Engineer: The binder covers a largely helical surface, nonpolar side chains bordered by basic ones, on a helix-turn-helix domain-containing protein from Shewanella.

The target sequence is MSNQAVDPLTMYIDQHRLVTTDDILNLTGFSRSTIDRWRAKGIFPQPAFKQGGSNVWLLRDVHRWLETRISNGG

The starting nanobody is QVQLVESGGGLAKPGGSLRLSCVATGTDEYILDFGWYRQAPGKDRELVAEITDNRRTNYADSVKGRFTISRDDAKNAVYLQMSDLKSEDTAVYYCNIEAISLTRGRLRRDFYWGQGTRVTVSS

The predicted pose of the binder on its target:
């Protein structure tokens, strides 16, 4: 579903891109311990799969998680 | 200014029930997690129950089957239904939230605590 009101930063995010934990930390600014704790609580999205012991997410799942929790308020 | 206001504490008899409420005001942040903690005289503060925005719950072993946590996101409120109360449930109960927001283009994570509500279960 397209959204013409999406801010420029959101428009540059490749929603089909795969991201690791390190990518998530760089994108969000949250610490690894924060992400780990949220995963343990079931708050953060589940990874799409593991590659060589590393968790991998779809960027769109992380982005959607943020969007539903961060209003585009003004 | 963010405020967490607990209510519903008081005096109960063993085997009785109380319902605690906590309402968060003064924030536009998204509340990821509500928690109830308690601190008995001479003891450390301990987690009693928590509930996530996806309604996953976690309870201390000492209260499982007796206490039930729930949340109402329309009111920014969390509740603790306390049943089959015991003298060891006597404590000050604190509401806690973990929340996130976007402020000045940066994601933030914040924790807030209430002032507490006293529960006394007479033996």
């Amino acid at each position: 579903m397209s959204n013409q009101a999406v801010d420029p930063l959101t428009m540059y995010i490749d929603q089909h891109r795969l991201v690791t934990t390190d990518d998530i930390l760089n994108l969000t600014g949250f610490s690894r311990s924060t992400i780990d704790r949220w995963r343990a609580k079931g708050i953060f999205p589940q990874p799409a799969f593991k590659q060589g012991g590393s968790n991998v997410w779809l960027l769109r799942d992380v982005h959607r998680w943020l969007e539903t929790r961060i209003s585009n308020g003004g | 200014q963010v405020q967490l206001v607990e209510s519903g504490g008081g005096l109960a008899k063993p085997g009785g029930s109380l319902r605690l409420s906590c309402v968060a005001t003064g924030t536009d942040e998204y509340i990821l997690d509500f928690g109830w903690y308690r601190q008995a005289p001479g003891k450390d503060r301990e987690l009693v129950a928590e509930i996530t925005d996806n309604r996953r719950t976690n309870y201390a072993d000492s209260v499982k089957g007796r206490f039930t946590i729930s949340r109402d996101d329309a009111k920014n409120a969390v509740y603790l239904q306390m049943s089959d109360l015991k003298s060891e449930d006597t404590a000050v109960y604190y509401c806690n939230i973990e929340a996130i927001s976007l402020t000045r283009g940066r994601l933030r994570r914040d924790f807030y605590w209430g002032q507490g509500t006293r529960v006394t279960v007479s033996s």

Analyst: Numbering is sequential along each chain rather than by an antibody scheme, and all mutations are in the binder. The structures and the direction of every binding change are computed, with no measurement to confirm them.

Engineer: What do Y30R, R56L and L102W do in the opening round?

Analyst: Predicted affinity decreases sharply. Originally, binder Tyr30, Arg56 and Leu102 lie against target Arg69, Gly42 and Ile70, respectively. The variant cannot be placed reliably, so its contacts are unknown, though arginine facing arginine could repel.

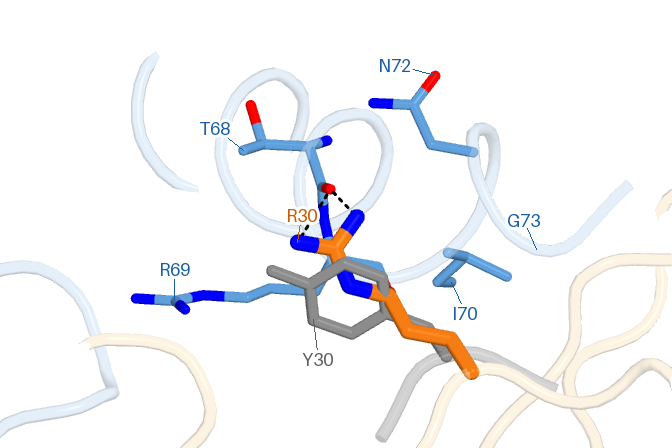
Y30R near target Arg69, with the old side chain gray, the new one orange and target residues blue. Dashes in these pictures mark polar contacts in a single prediction; some don't hold up in repeat predictions, and the text doesn't count them.

Engineer: And N54Y, I100W and L107V?

Analyst: They are predicted to be strongly deleterious, with no dependable binding geometry. Binder Asn54 normally hydrogen-bonds to the target's Gly42 backbone, while CDR3's Ile100 and Leu107 cover a nonpolar patch including target Trp65, Leu66 and Ile70. Tryptophan may crowd it, and valine may fall short.

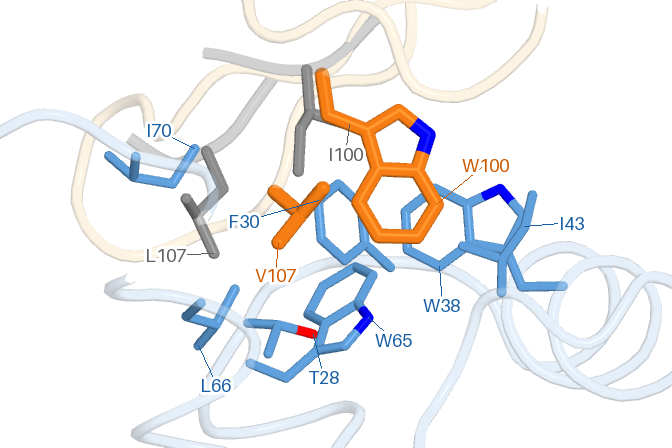
I100W and L107V, laid onto the earlier pose, near target Phe30, Trp38 and Trp65.

Engineer: How about D53E, S101Q and L107F?

Analyst: This variant is predicted to bind worse. It alters binder Asp53's salt bridge to target Arg69, enlarges Leu107 and replaces Ser101, which only grazes target Ile70. Its placement is too uncertain to reveal the cause.

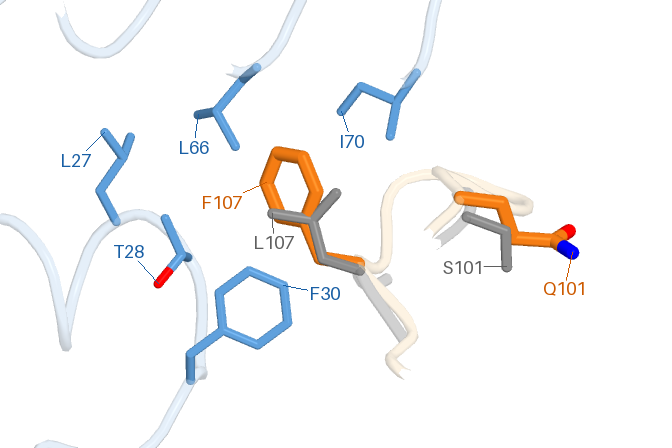
L107F and S101Q near target Phe30, Leu66 and Ile70.

Engineer: What follows from E50Q with E98D?

Analyst: The pair is computed to be very unfavorable, and no trustworthy pose emerges. Both binder glutamates pair with target Lys41 at the start, and Glu98 also engages target Arg37 and Trp38. Neutralizing one acid and shortening the other plausibly undermines this network.

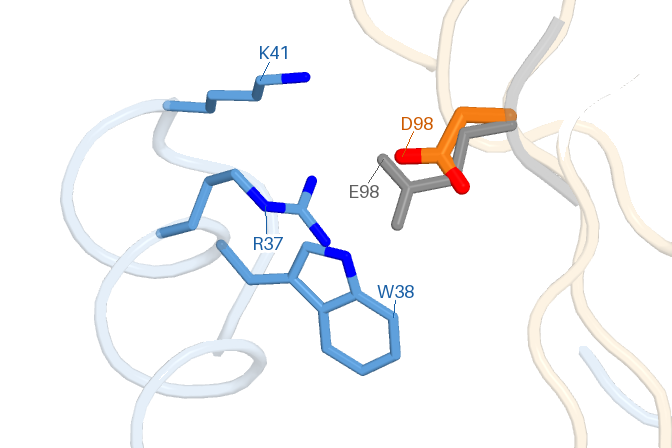
E98D, laid onto the earlier pose, beside target Arg37, Trp38 and Lys41.

Engineer: What about L32F, D53Y and F111L?

Analyst: Predicted affinity decreases steeply, again without a reliable pose. Binder Leu32 nestles against target Trp38, Ile43 and Trp65, where a ring might not fit, and tyrosine cannot keep Asp53's salt bridge. Binder Phe111 only brushes target Arg37.

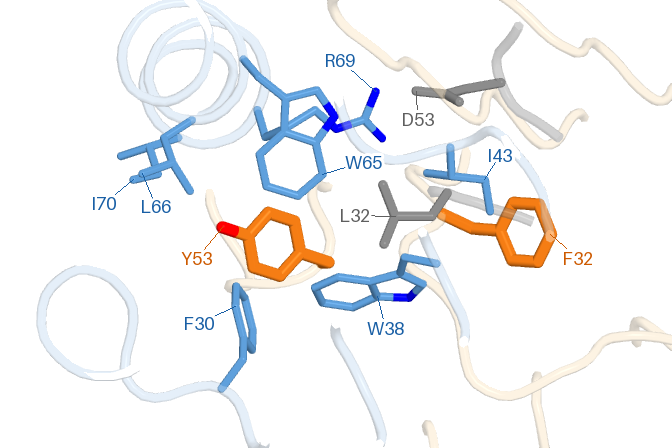
L32F and D53Y near target Trp38, Trp65 and Arg69.

Engineer: What does R109H do alone?

Analyst: The modelled interface improves greatly, making this the best design so far. In CDR3, Arg109 lies against target Thr34 and Trp38 and hydrogen-bonds to Thr34, but sits close to the like-charged target Arg37. Histidine keeps those contacts and adds target Phe30. Being mostly neutral, it probably relieves repulsion. Binder Ile100 also trades target Trp38 for Phe30.

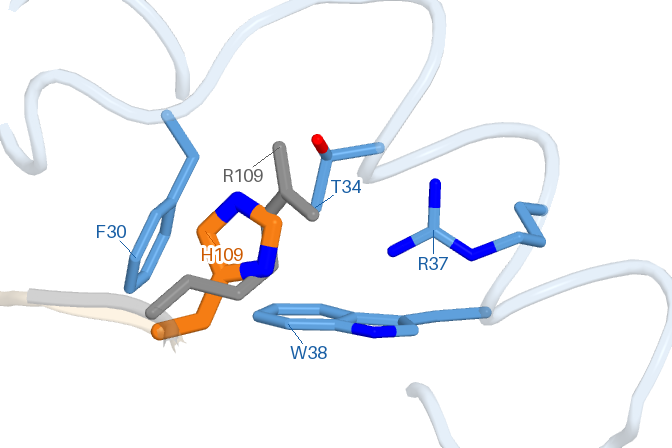
R109H among target Phe30, Thr34, Arg37 and Trp38.

Engineer: With His109 carried forward, how do Y30F, D53N and L102I fare?

Analyst: They are predicted to be highly deleterious, and the binder's placement becomes uncertain. Its Tyr30 loses a hydroxyl and Asp53 a charge, both beside target Arg69, while Leu102 changes branching against target Ile70. The lost salt bridge is one possible cause.

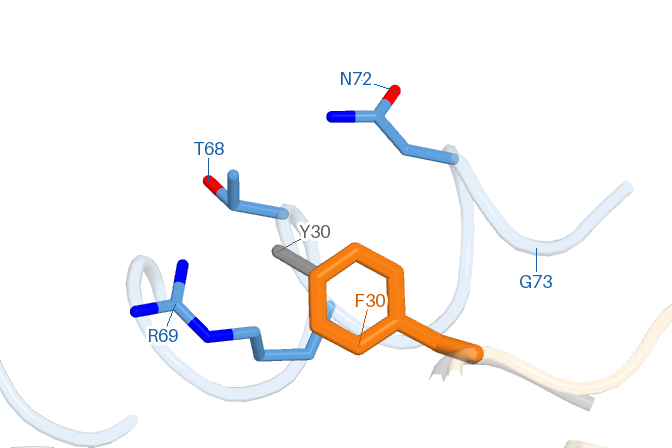
Y30F beside target Thr68 and Arg69.

Engineer: And S101N, L107F and R108E?

Analyst: That combination is predicted to bind worse. Binder Phe107 meets target Thr28, Phe30, Leu66 and Ile70, just as leucine does. Binder Asn101 loses serine's faint contact, position 108 stays marginal, and Glu98 gains a salt bridge to target Lys41. These contacts leave the decline unexplained.

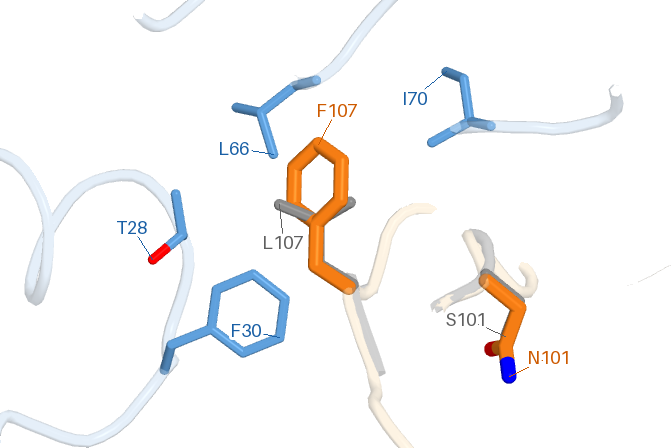
L107F and S101N near target Thr28, Phe30, Leu66 and Ile70.

Engineer: What about D53E by itself?

Analyst: It is computed to be unfavorable. The salt bridge to target Arg69 survives, and binder Glu98 again picks up target Lys41, so the contacts offer no clear reason.

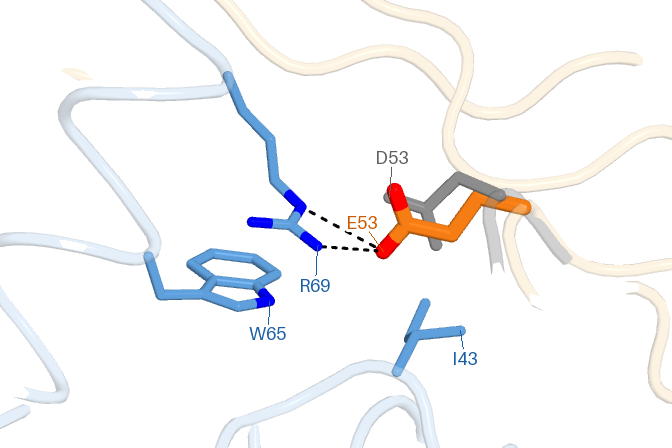
D53E near target Ile43, Trp65 and Arg69.

Engineer: What happens with D33I and T103R?

Analyst: Predicted affinity increases, and both join the best design so far. In CDR1, Asp33's salt bridge to target Lys41 gives way to isoleucine resting against target Lys41 and Ile43. Lysine's hydrocarbon stem can suit a nonpolar neighbour, and binder Glu50 still offers a countercharge. Binder position 103 has no lasting contact either way, so Ile33 is the likelier contributor, though it is not isolated.

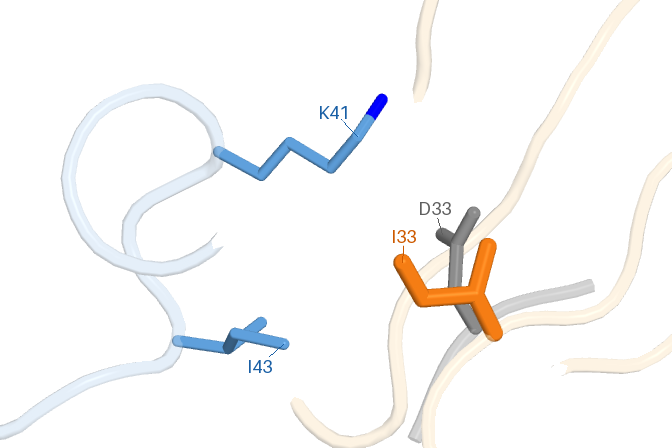
D33I beside target Lys41 and Ile43.

Engineer: On that background, what do D28S, D53E and H109N give?

Analyst: The trio is predicted to be beneficial and becomes the best design so far. Binder Ser28 hydrogen-bonds to the target's Gly73 backbone, which aspartate only skims. Binder Glu53 holds target Arg69 and adds Ile43. Binder Asn109 gives up target Thr34 but keeps Phe30 and Trp38, and Ile100 regains target Trp38. Since D53E alone is computed to be unfavorable, the gain may come from its companions or the changed background.

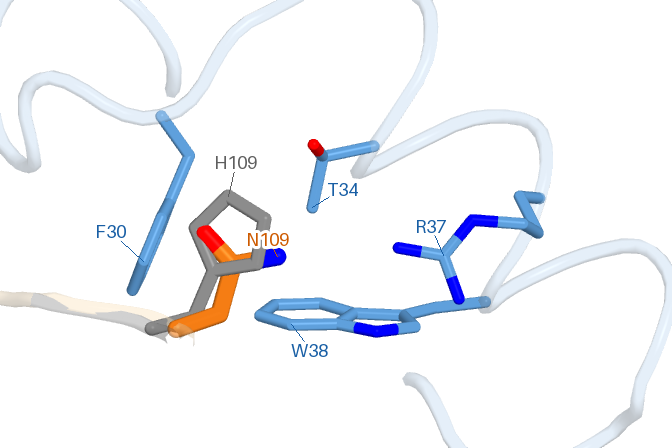
H109N among target Phe30, Thr34, Arg37 and Trp38.

Engineer: From there, what about E50Q, N54Y and L102F?

Analyst: The modelled interface deteriorates badly. Binder Gln50 offers target Lys41 a hydrogen bond instead of a salt bridge. Binder Tyr54 abandons the target's Gly42 backbone for Ile43 and Arg69, while Phe102 stays on target Ile70. With Asp33 already gone, neutralizing binder Glu50 may leave that lysine poorly compensated.

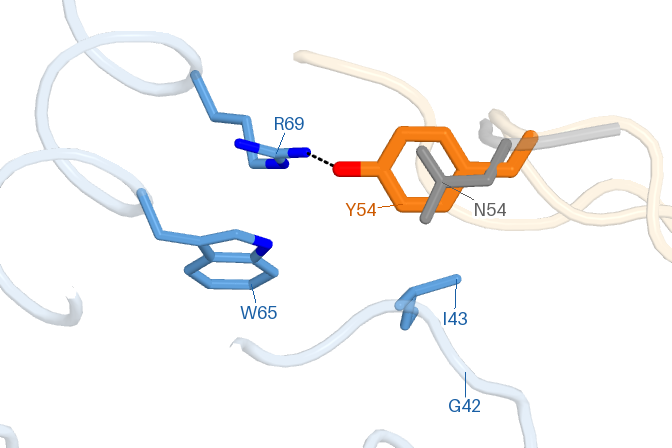
N54Y near target Gly42, Ile43 and Arg69.

Engineer: How do Y30Q and R56Y compare?

Analyst: Predicted affinity decreases. Binder Gln30 adds hydrogen bonds to target Arg69 and the nearby backbone, but Tyr56 drops the bond that arginine now makes to the target's Ala40 backbone. Binder Leu32, Ile33 and Leu107 also lose some of their packing, which may outweigh the new contacts.

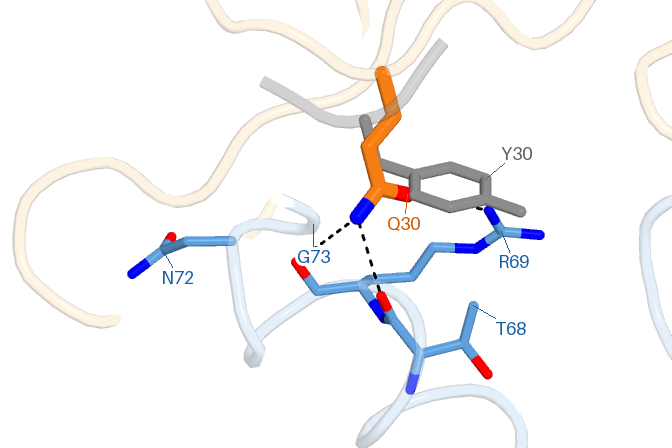
Y30Q beside target Thr68 and Arg69.

Engineer: And L32I, I33L and S101P?

Analyst: They are computed to be severely unfavorable. Binder Ile32 retains leucine's partners, but Leu33 loses target Ile43. Proline gives up serine's slight contact and may distort CDR3, where Ile100, Leu107 and Asn109 lose target Trp65, Leu66 and Phe30, respectively.

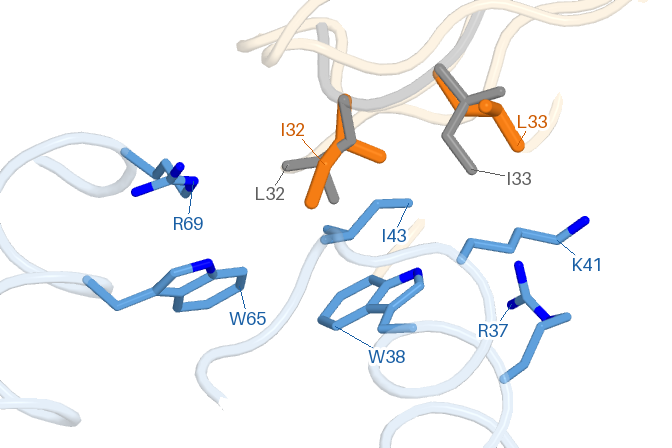
L32I and I33L near target Trp38, Lys41 and Ile43.

Engineer: What does L107Q do alone?

Analyst: It is predicted to be deleterious. Glutamine still reaches target Thr28, Phe30 and Ile70 but loses Leu66. A polar amide probably suits this greasy patch less than leucine does.

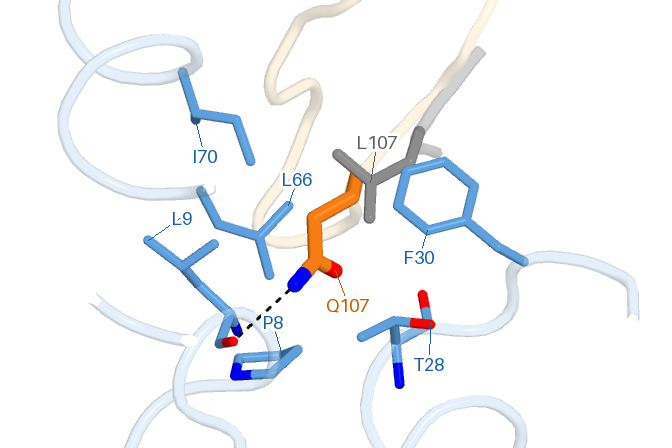
L107Q near target Phe30, Leu66 and Ile70.

Engineer: What about Y30L, E53Y and E98V?

Analyst: This variant is predicted to bind far worse and has no credible pose. It removes the binder's ring and acid beside target Arg69, along with Glu98's salt bridge to target Arg37 and hydrogen bond to Trp38. Losing both charge pairs could explain it.

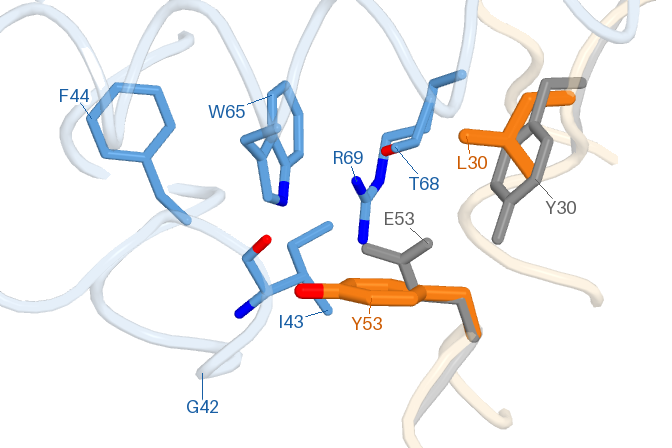
E53Y and Y30L, laid onto the earlier pose, near target Ile43 and Arg69.

Engineer: Which design is best overall?

Analyst: The one carrying D28S, D33I, D53E, T103R and R109N, the last reached by way of histidine. It is predicted to bind far better than the start, with a confidently modelled interface.

Its sequence is QVQLVESGGGLAKPGGSLRLSCVATGTSEYILIFGWYRQAPGKDRELVAEITENRRTNYADSVKGRFTISRDDAKNAVYLQMSDLKSEDTAVYYCNIEAISLRRGRLRNDFYWGQGTRVTVSS

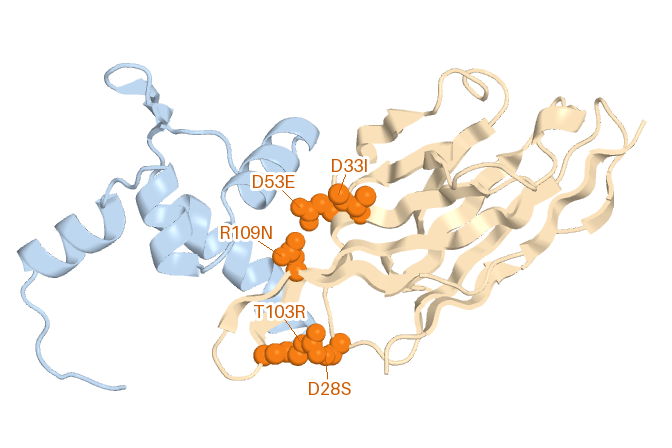
The final complex, with the target pale blue, the binder pale orange and side chains that differ from the start as orange spheres.

Engineer: So what does this target want from a binder?

Analyst: The predictions favor aliphatic side chains at binder Leu32, Ile33, Ile100, Leu102 and Leu107, covering target Phe30, Trp38, Ile43, Trp65, Leu66 and Ile70. Around them, they favor acids at binder positions 50, 53 and 98, facing target Lys41, Arg69 and Arg37, respectively. Binder Tyr30 rests on target Arg69, while Ser28, Asn54 and Arg56 hydrogen-bond to the target's backbone.

The clearest single-mutation lessons are to prefer a largely neutral residue over arginine at binder position 109, near target Arg37, and leucine over glutamine at 107. The predictions also discourage neutralizing those three acids, putting bulky rings in place of the aliphatic residues, or introducing proline at binder position 101, though that evidence comes only from combined mutations.